The target is a Barstar (barnase inhibitor) domain-containing protein from Bradyrhizobium.

Target sequence: MSGLQTSFALEDDSAPHTAAARADIPENVTSKAALLATLAAQLRLPDYFGNTWDAFEECIRDLSWLPHGPVFVAHADVPLISDVSNAMTYVAILNDAVCKMSRSADHPLSVAFPPQYRDQVMWLLRADHARRT

Starting binder: DKEIIRLLKELAERNDGFFSANRKGGTMTLTVIAASFDEDDVRSLRREVSKHPDWSFSRRDGNLQLKKRFDDSQ

The two are predicted to dock like this:
Amino acid sequence: MSGLQTSFALEDDSAPHTAAARADIPENVTSKAALLATLAAQLRLPDYFGNTWDAFEECIRDLSWLPHGPVFVAHADVPLISDVSNAMTYVAILNDAVCKMSRSADHPLSVAFPPQYRDQVMWLLRADHARRT
Amino acid sequence: DKEIIRLLKELAERNDGFFSANRKGGTMTLTVIAASFDEDDVRSLRREVSKHPDWSFSRRDGNLQLKKRFDDSQ
């Protein structure tokens, strides 16, 4: 049962010493609004951020308002898992953003989930892909 | 109860879902997530689970959980 690989880190990495921004998403975030508000605060998303998936996707793939340096998003669990459609959307947005930004000279992006959630995260990515095709 | 685990794994297979089990703090939590569930399958599972008073049933959208009861909460 292999095929897709994710670019997410699956270990609890140490905090970067020169991070341009860091978000630490606590466990049991169960609403889209709460998740996006937490991300907006911790990544200092622009004032025009409208708390939609489209707005978040645009922001996380840009990061240009931040100082140069690494950007890190760490999770204590898989957010929104009680709302599976939103969980699929969130993880897919993050995976695409990491693929685009991980080798960025200005804002390399890293995203981490605890290793015990590896199979669940992979399922979410496959399920999102299947519903879009 | 191995029968409960078997029923939930069958639910996951029938609905293209993901089954997981977690044991934390003396509580066993069985979870199936799916993009959608066949509602007849869910009703059948709920009926079968009701015959097992040690297990509780909860569902929110595409997340379905069975928990073995404990009388001490956090």

All structures and binding outcomes here are computed predictions, untested by experiment.

## Trial 1: Position 34

What does Ala34Met do in a binder loop?

Prediction: Binding is expected to weaken. Ala34 grazes target Val84 and Trp123, and with methionine no reliable complex emerges, perhaps for lack of room. The starting binder remains the working design.

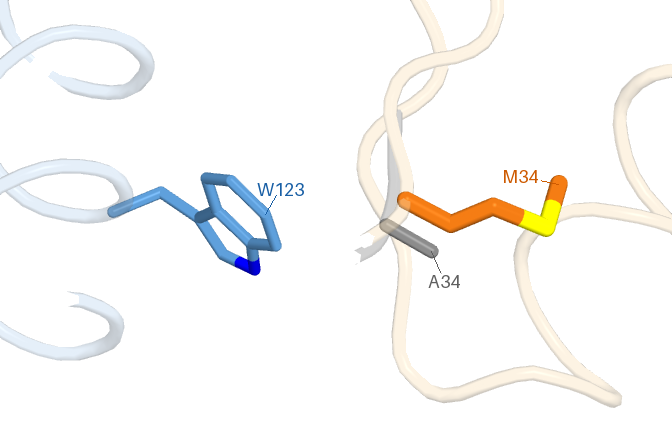
Ala34Met near target Trp123, with the old side chain gray, the new one orange and the target blue. Dashes in these pictures mark polar contacts in a single prediction; some don't hold up in repeat predictions, and the text doesn't count them.

## Trial 2: Position 61

How does the binder respond to the loop change Asp61Asn?

Prediction: Modelled affinity is lower. Asp61 lies near target Asp83, so removing its charge might ease repulsion. Yet the variant has no dependable placement, which the contacts leave unexplained.

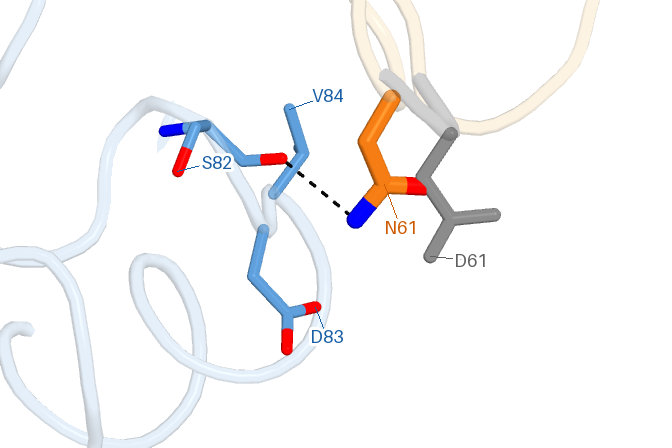
Asp61Asn beside target Ser82, Asp83 and Val84.

## Trial 3: Positions 22, 33, 35, 61

What if Asn22Ile, Ile33Leu and Ala35Val accompany Asp61Asn?

Prediction: Modelled binding improves, and all four changes enter the working design. On the binder's first strand, Ile22 rests against target Tyr117, where Asn22 had no lasting partner. On the second, Leu33 keeps isoleucine's contacts with target Ile81, Val84 and Trp123 and adds Gln120.

In the loops, Val35 trades alanine's light touch on target Trp123 for packing against Met88, and Asn61 skims target Ser82, Asp83 and Val84 without the like charge. Broader hydrophobic contact plausibly helps, but no single change can be credited.

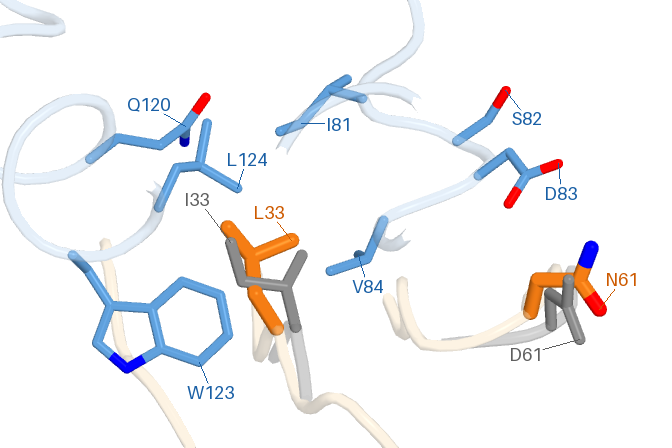
Ile33Leu and Asp61Asn among target Ile81, Asp83, Val84, Gln120 and Trp123.

## Trial 4: Positions 18, 20, 24, 63

What follows from the strand changes Phe18Thr, Ser20Gln, Lys24Arg and Asn63Glu?

Prediction: Computed affinity is far lower, with no credible complex. In the working design, Phe18 lies against target Asp119, Gln120 and Trp123, Ser20 brushes target Gln120, Lys24 forms a salt bridge with target Glu27, and Asn63 hydrogen bonds to the target's Ile81 backbone. Disturbing any of these could contribute.

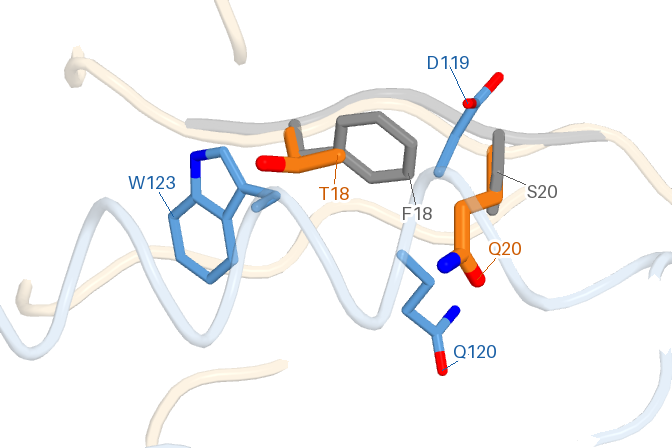
Phe18Thr and Ser20Gln overlaid on the earlier pose, near target Asp119, Gln120 and Trp123.

## Trial 5: Positions 17, 18, 60, 61

How do Gly17Met, Phe18Asn, Arg60Leu and Asn61Tyr fare together?

Prediction: A much weaker binder is expected, and its placement is uncertain. Polar asparagine may poorly replace Phe18 against target Trp123. However, Arg60, which leans on target Ser82, is also replaced, and two lightly contacting loop residues grow.

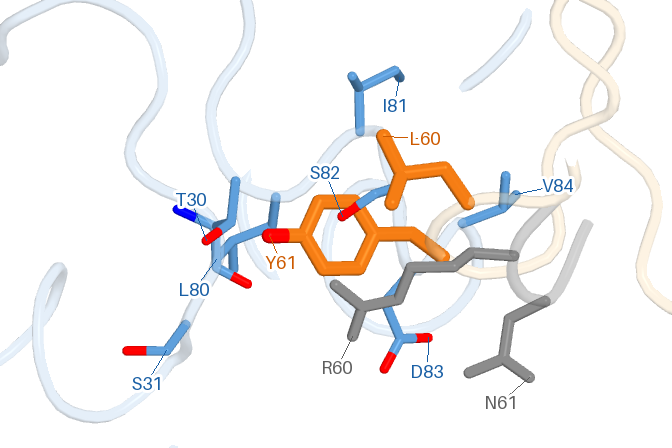
Asn61Tyr and Arg60Leu overlaid on the earlier pose, near target Ser82, Asp83 and Val84.

## Trial 6: Position 65

Does Gln65Leu, on the binder's fourth strand, matter?

Prediction: Modelled binding is reduced. Neither side chain steadily touches the target, and binder Ser20 even gains a hydrogen bond to target Gln120, so the contacts do not explain the loss.

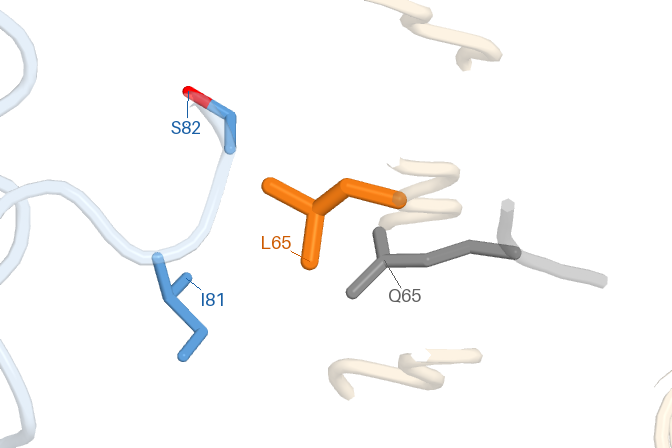
Gln65Leu with target Ile81 and Ser82.

## Trial 7: Position 34 again

What does Ala34Met do in the current working design?

Prediction: Affinity is again predicted to be lower. Like alanine, methionine only grazes target Val84 and Trp123, so its length buys no extra packing.

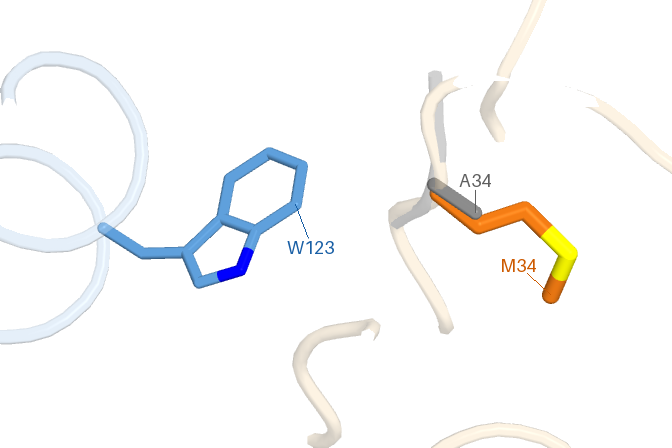
Ala34Met beside target Trp123.

## Trial 8: Position 59

What about Arg59Tyr, on the binder's third strand?

Prediction: Computed binding is essentially unchanged. Neither residue engages the target consistently, which probably lets a ring replace the charge. The working design keeps arginine.

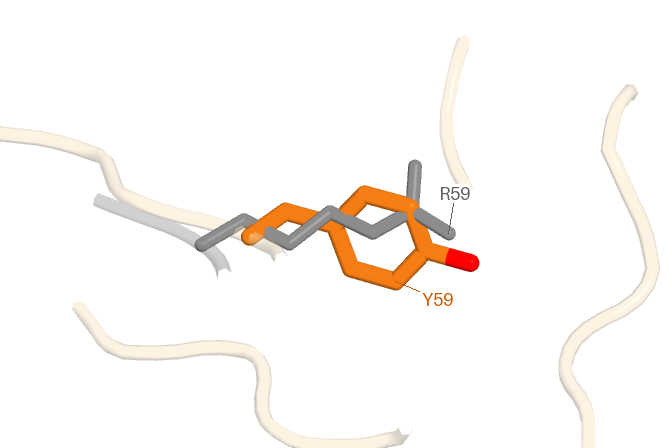
Arg59Tyr, with no target residue near enough to draw.

## Trial 9: Position 18

What happens when Phe18Trp enlarges an aromatic side chain?

Prediction: The variant is expected to be a weaker binder. Phenylalanine sits against target Asp119, Gln120 and Trp123, whereas tryptophan yields no trustworthy arrangement. Its double ring may be too bulky for this patch.

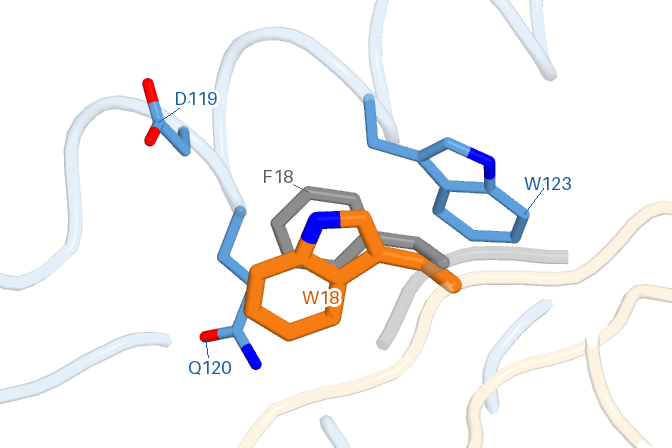
Phe18Trp with target Asp119, Gln120 and Trp123.

## Trial 10: Position 62

What comes of adding a loop side chain with Gly62Asn?

Prediction: Modelled affinity drops. Glycine's faint contact with target Val84 becomes fuller packing, but a polar amide may suit valine poorly, or the loop may need glycine's flexibility.

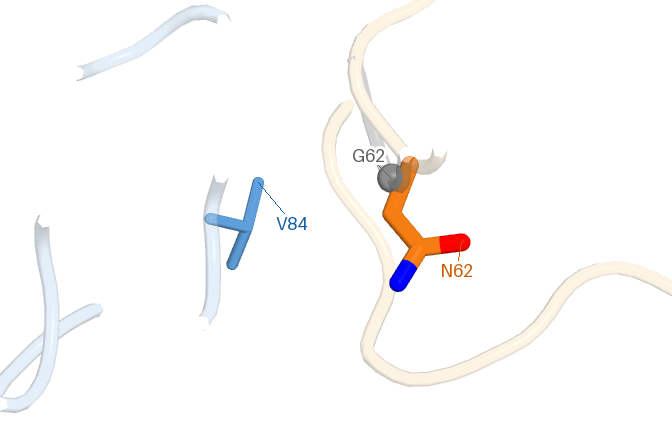
Gly62Asn beside target Val84.

## Trial 11: Positions 17, 20, 60, 63

Where do Gly17Lys, Ser20Asp, Arg60His and Asn63Asp lead?

Prediction: Computed binding is sharply reduced, with no settled placement. Asn63's amide can donate a hydrogen bond to the target's Ile81 backbone, which aspartate cannot. That is only one candidate cause, since the other replaced residues touched target Trp123, Gln120 and Ser82.

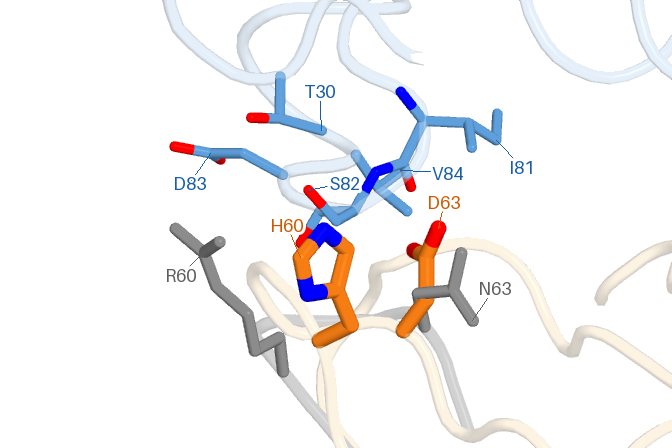
Asn63Asp and Arg60His overlaid on the earlier pose, near target Ile81, Ser82 and Asp83.

## Trial 12: Positions 16, 22, 61, 63

What is the joint effect of Asp16Glu, Ile22Met, Asn61Asp and Asn63Arg?

Prediction: Lower affinity is expected. Met22 loses the packing on target Tyr117, Arg63 keeps target Ser82 but loses Ile81 and its backbone bond, and binder Lys24 loses its salt bridge. Glu16 and Asp61 remain marginal contacts. A new backbone bond between binder Gly62 and target Ser82 apparently cannot compensate.

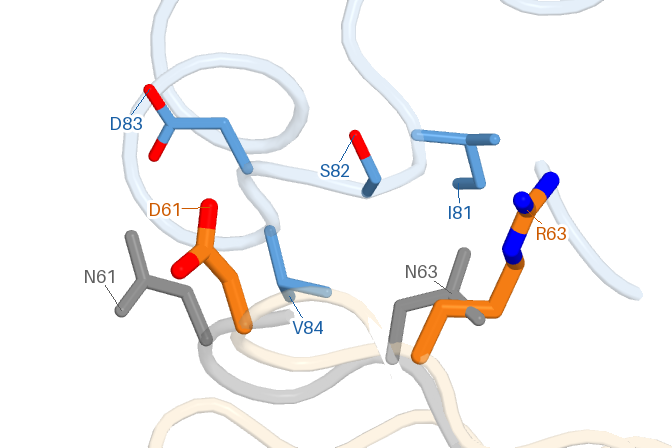
Asn63Arg and Asn61Asp with target Ile81, Ser82, Asp83 and Val84.

## Trial 13: Positions 18, 22, 24, 33

How does the binder take Phe18Gly, Ile22Val, Lys24His and Leu33Met?

Prediction: Modelled binding is reduced, and no convincing complex forms. Glycine removes the ring that met target Trp123, and mostly neutral histidine is a poorer partner for target Glu27. With two other packing residues also altered, the causes cannot be separated.

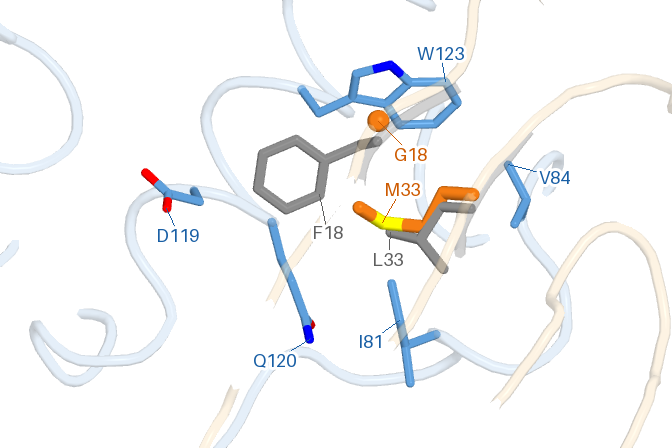
Leu33Met and Phe18Gly with target Ile81, Val84, Asp119, Gln120 and Trp123.

## Trial 14: Position 17

What does the loop change Gly17Leu do alone?

Prediction: A far weaker binder is expected. Gly17 just reaches target Trp123, and the leucine variant cannot be placed reliably. A side chain here may crowd the target or distort the loop.

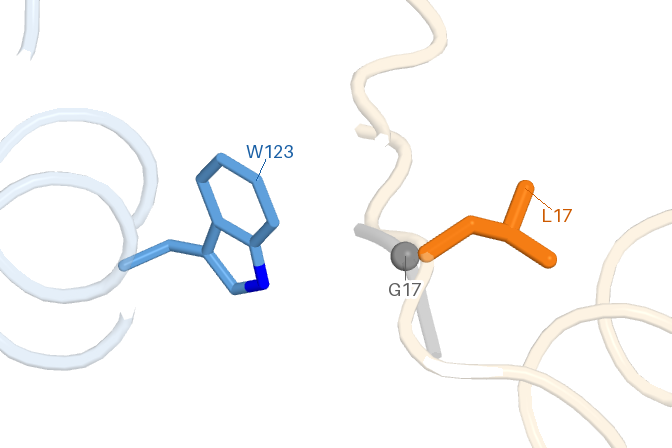
Gly17Leu near target Trp123.

## Trial 15: Position 20

And Ser20Asp by itself, on the first strand?

Prediction: Computed affinity stays about the same. Aspartate turns a slight contact with target Gln120 into a hydrogen bond, perhaps offset by the cost of shielding a charge from water. The working design keeps serine.

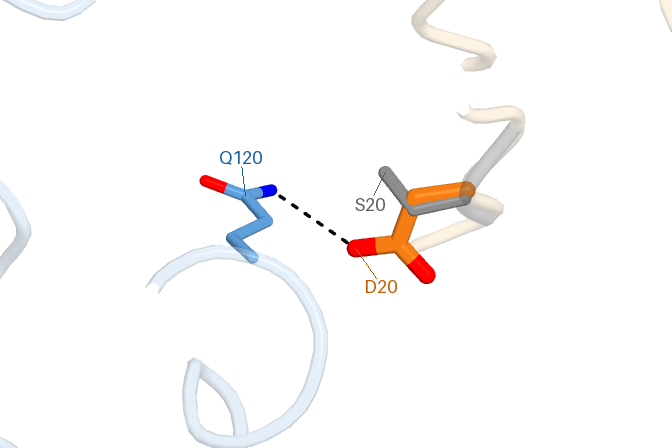
Ser20Asp beside target Gln120.

## Trial 16: Position 18 again

What happens when Phe18Ile swaps the ring for a branched side chain?

Prediction: Modelled binding is greatly improved, and Ile18 joins the working design. It keeps the packing against target Asp119 and Trp123 but releases Gln120, which now hydrogen bonds to binder Ser20. Target Trp123 also gains a hydrogen bond with the binder's Asp16 backbone and packing from binder Val35. A smaller hydrophobic residue seemingly lets its neighbors settle closer.

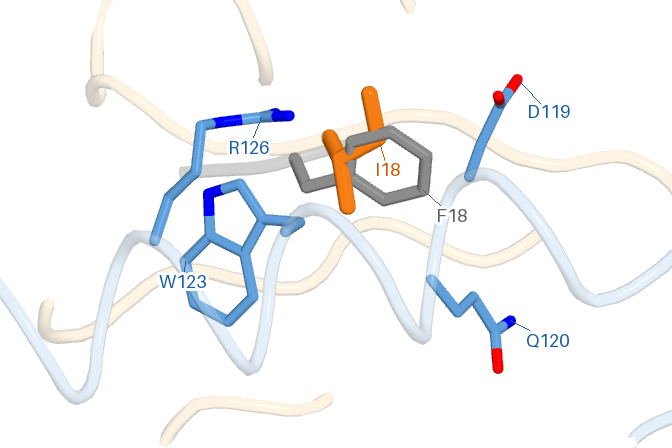
Phe18Ile with target Asp119, Gln120, Trp123 and Arg126.

## Trial 17: Position 34 revisited

With Ile18 in place, how does Ala34Leu fare?

Prediction: Affinity is computed to be much lower. Leucine still only skims target Trp123 and loses alanine's light contact with Val84. As with methionine, extra bulk seems to suit this loop poorly.

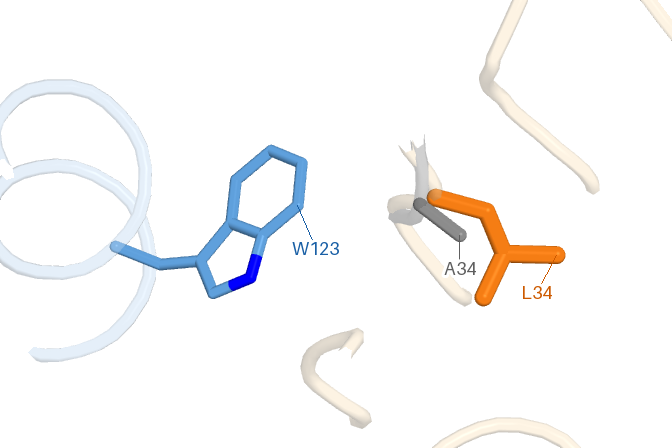
Ala34Leu near target Trp123.

## Trial 18: Position 60

What does shortening a third-strand side chain with Arg60Ser do?

Prediction: A stronger binder is expected, and the working design takes Ser60. Arginine had only a glancing contact with target Ser82 at this stage, while serine packs against it and hydrogen bonds to its backbone. Binder Asn61 gains a backbone bond with target Ser82, plus packing and a hydrogen bond with Asp83, although binder Asn63 stops packing on Ser82. The short side chain probably lets this target loop approach more closely.

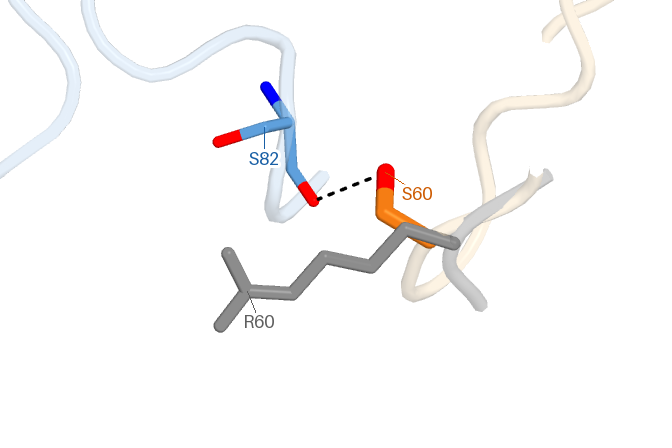
Arg60Ser beside target Ser82.

## The final design

The best design overall carries Phe18Ile, Asn22Ile, Ile33Leu, Ala35Val, Arg60Ser and Asp61Asn. Its interface is modelled with confidence, and its predicted binding is far better than the starting binder's.

Final sequence: DKEIIRLLKELAERNDGIFSAIRKGGTMTLTVLAVSFDEDDVRSLRREVSKHPDWSFSRSNGNLQLKKRFDDSQ

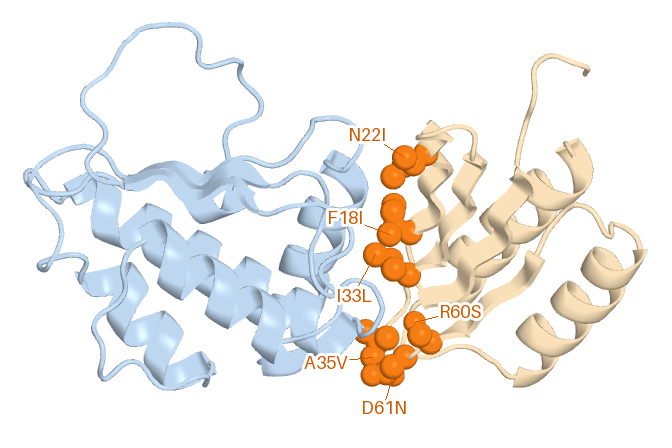
The final complex, with the target pale blue, the binder pale orange and side chains that differ from the start as orange spheres.

## What this target wants

The predictions favor medium-sized aliphatic side chains for packing: binder Ile18 and Val35 against target Trp123, binder Leu33 across target Ile81, Val84, Gln120 and Trp123, and binder Ile22 against target Gln116 and Tyr117. Of these, only Ile18 is tested alone.

Along the target's Ile81 to Val84 stretch, they favor compact, neutral hydrogen bonders, namely binder Ser60, Asn61 and Asn63. Binder Lys24 supplies a positive charge for target Glu27, while binder Ser20 and the Asp16 backbone bond to target Gln120 and Trp123, respectively.

They disfavor tryptophan at binder position 18, leucine at 65, and larger residues in place of Gly17, Ala34 or Gly62. One added contact does not ensure higher predicted affinity, and both single changes that raise it shrink a side chain while its neighbors gain contacts.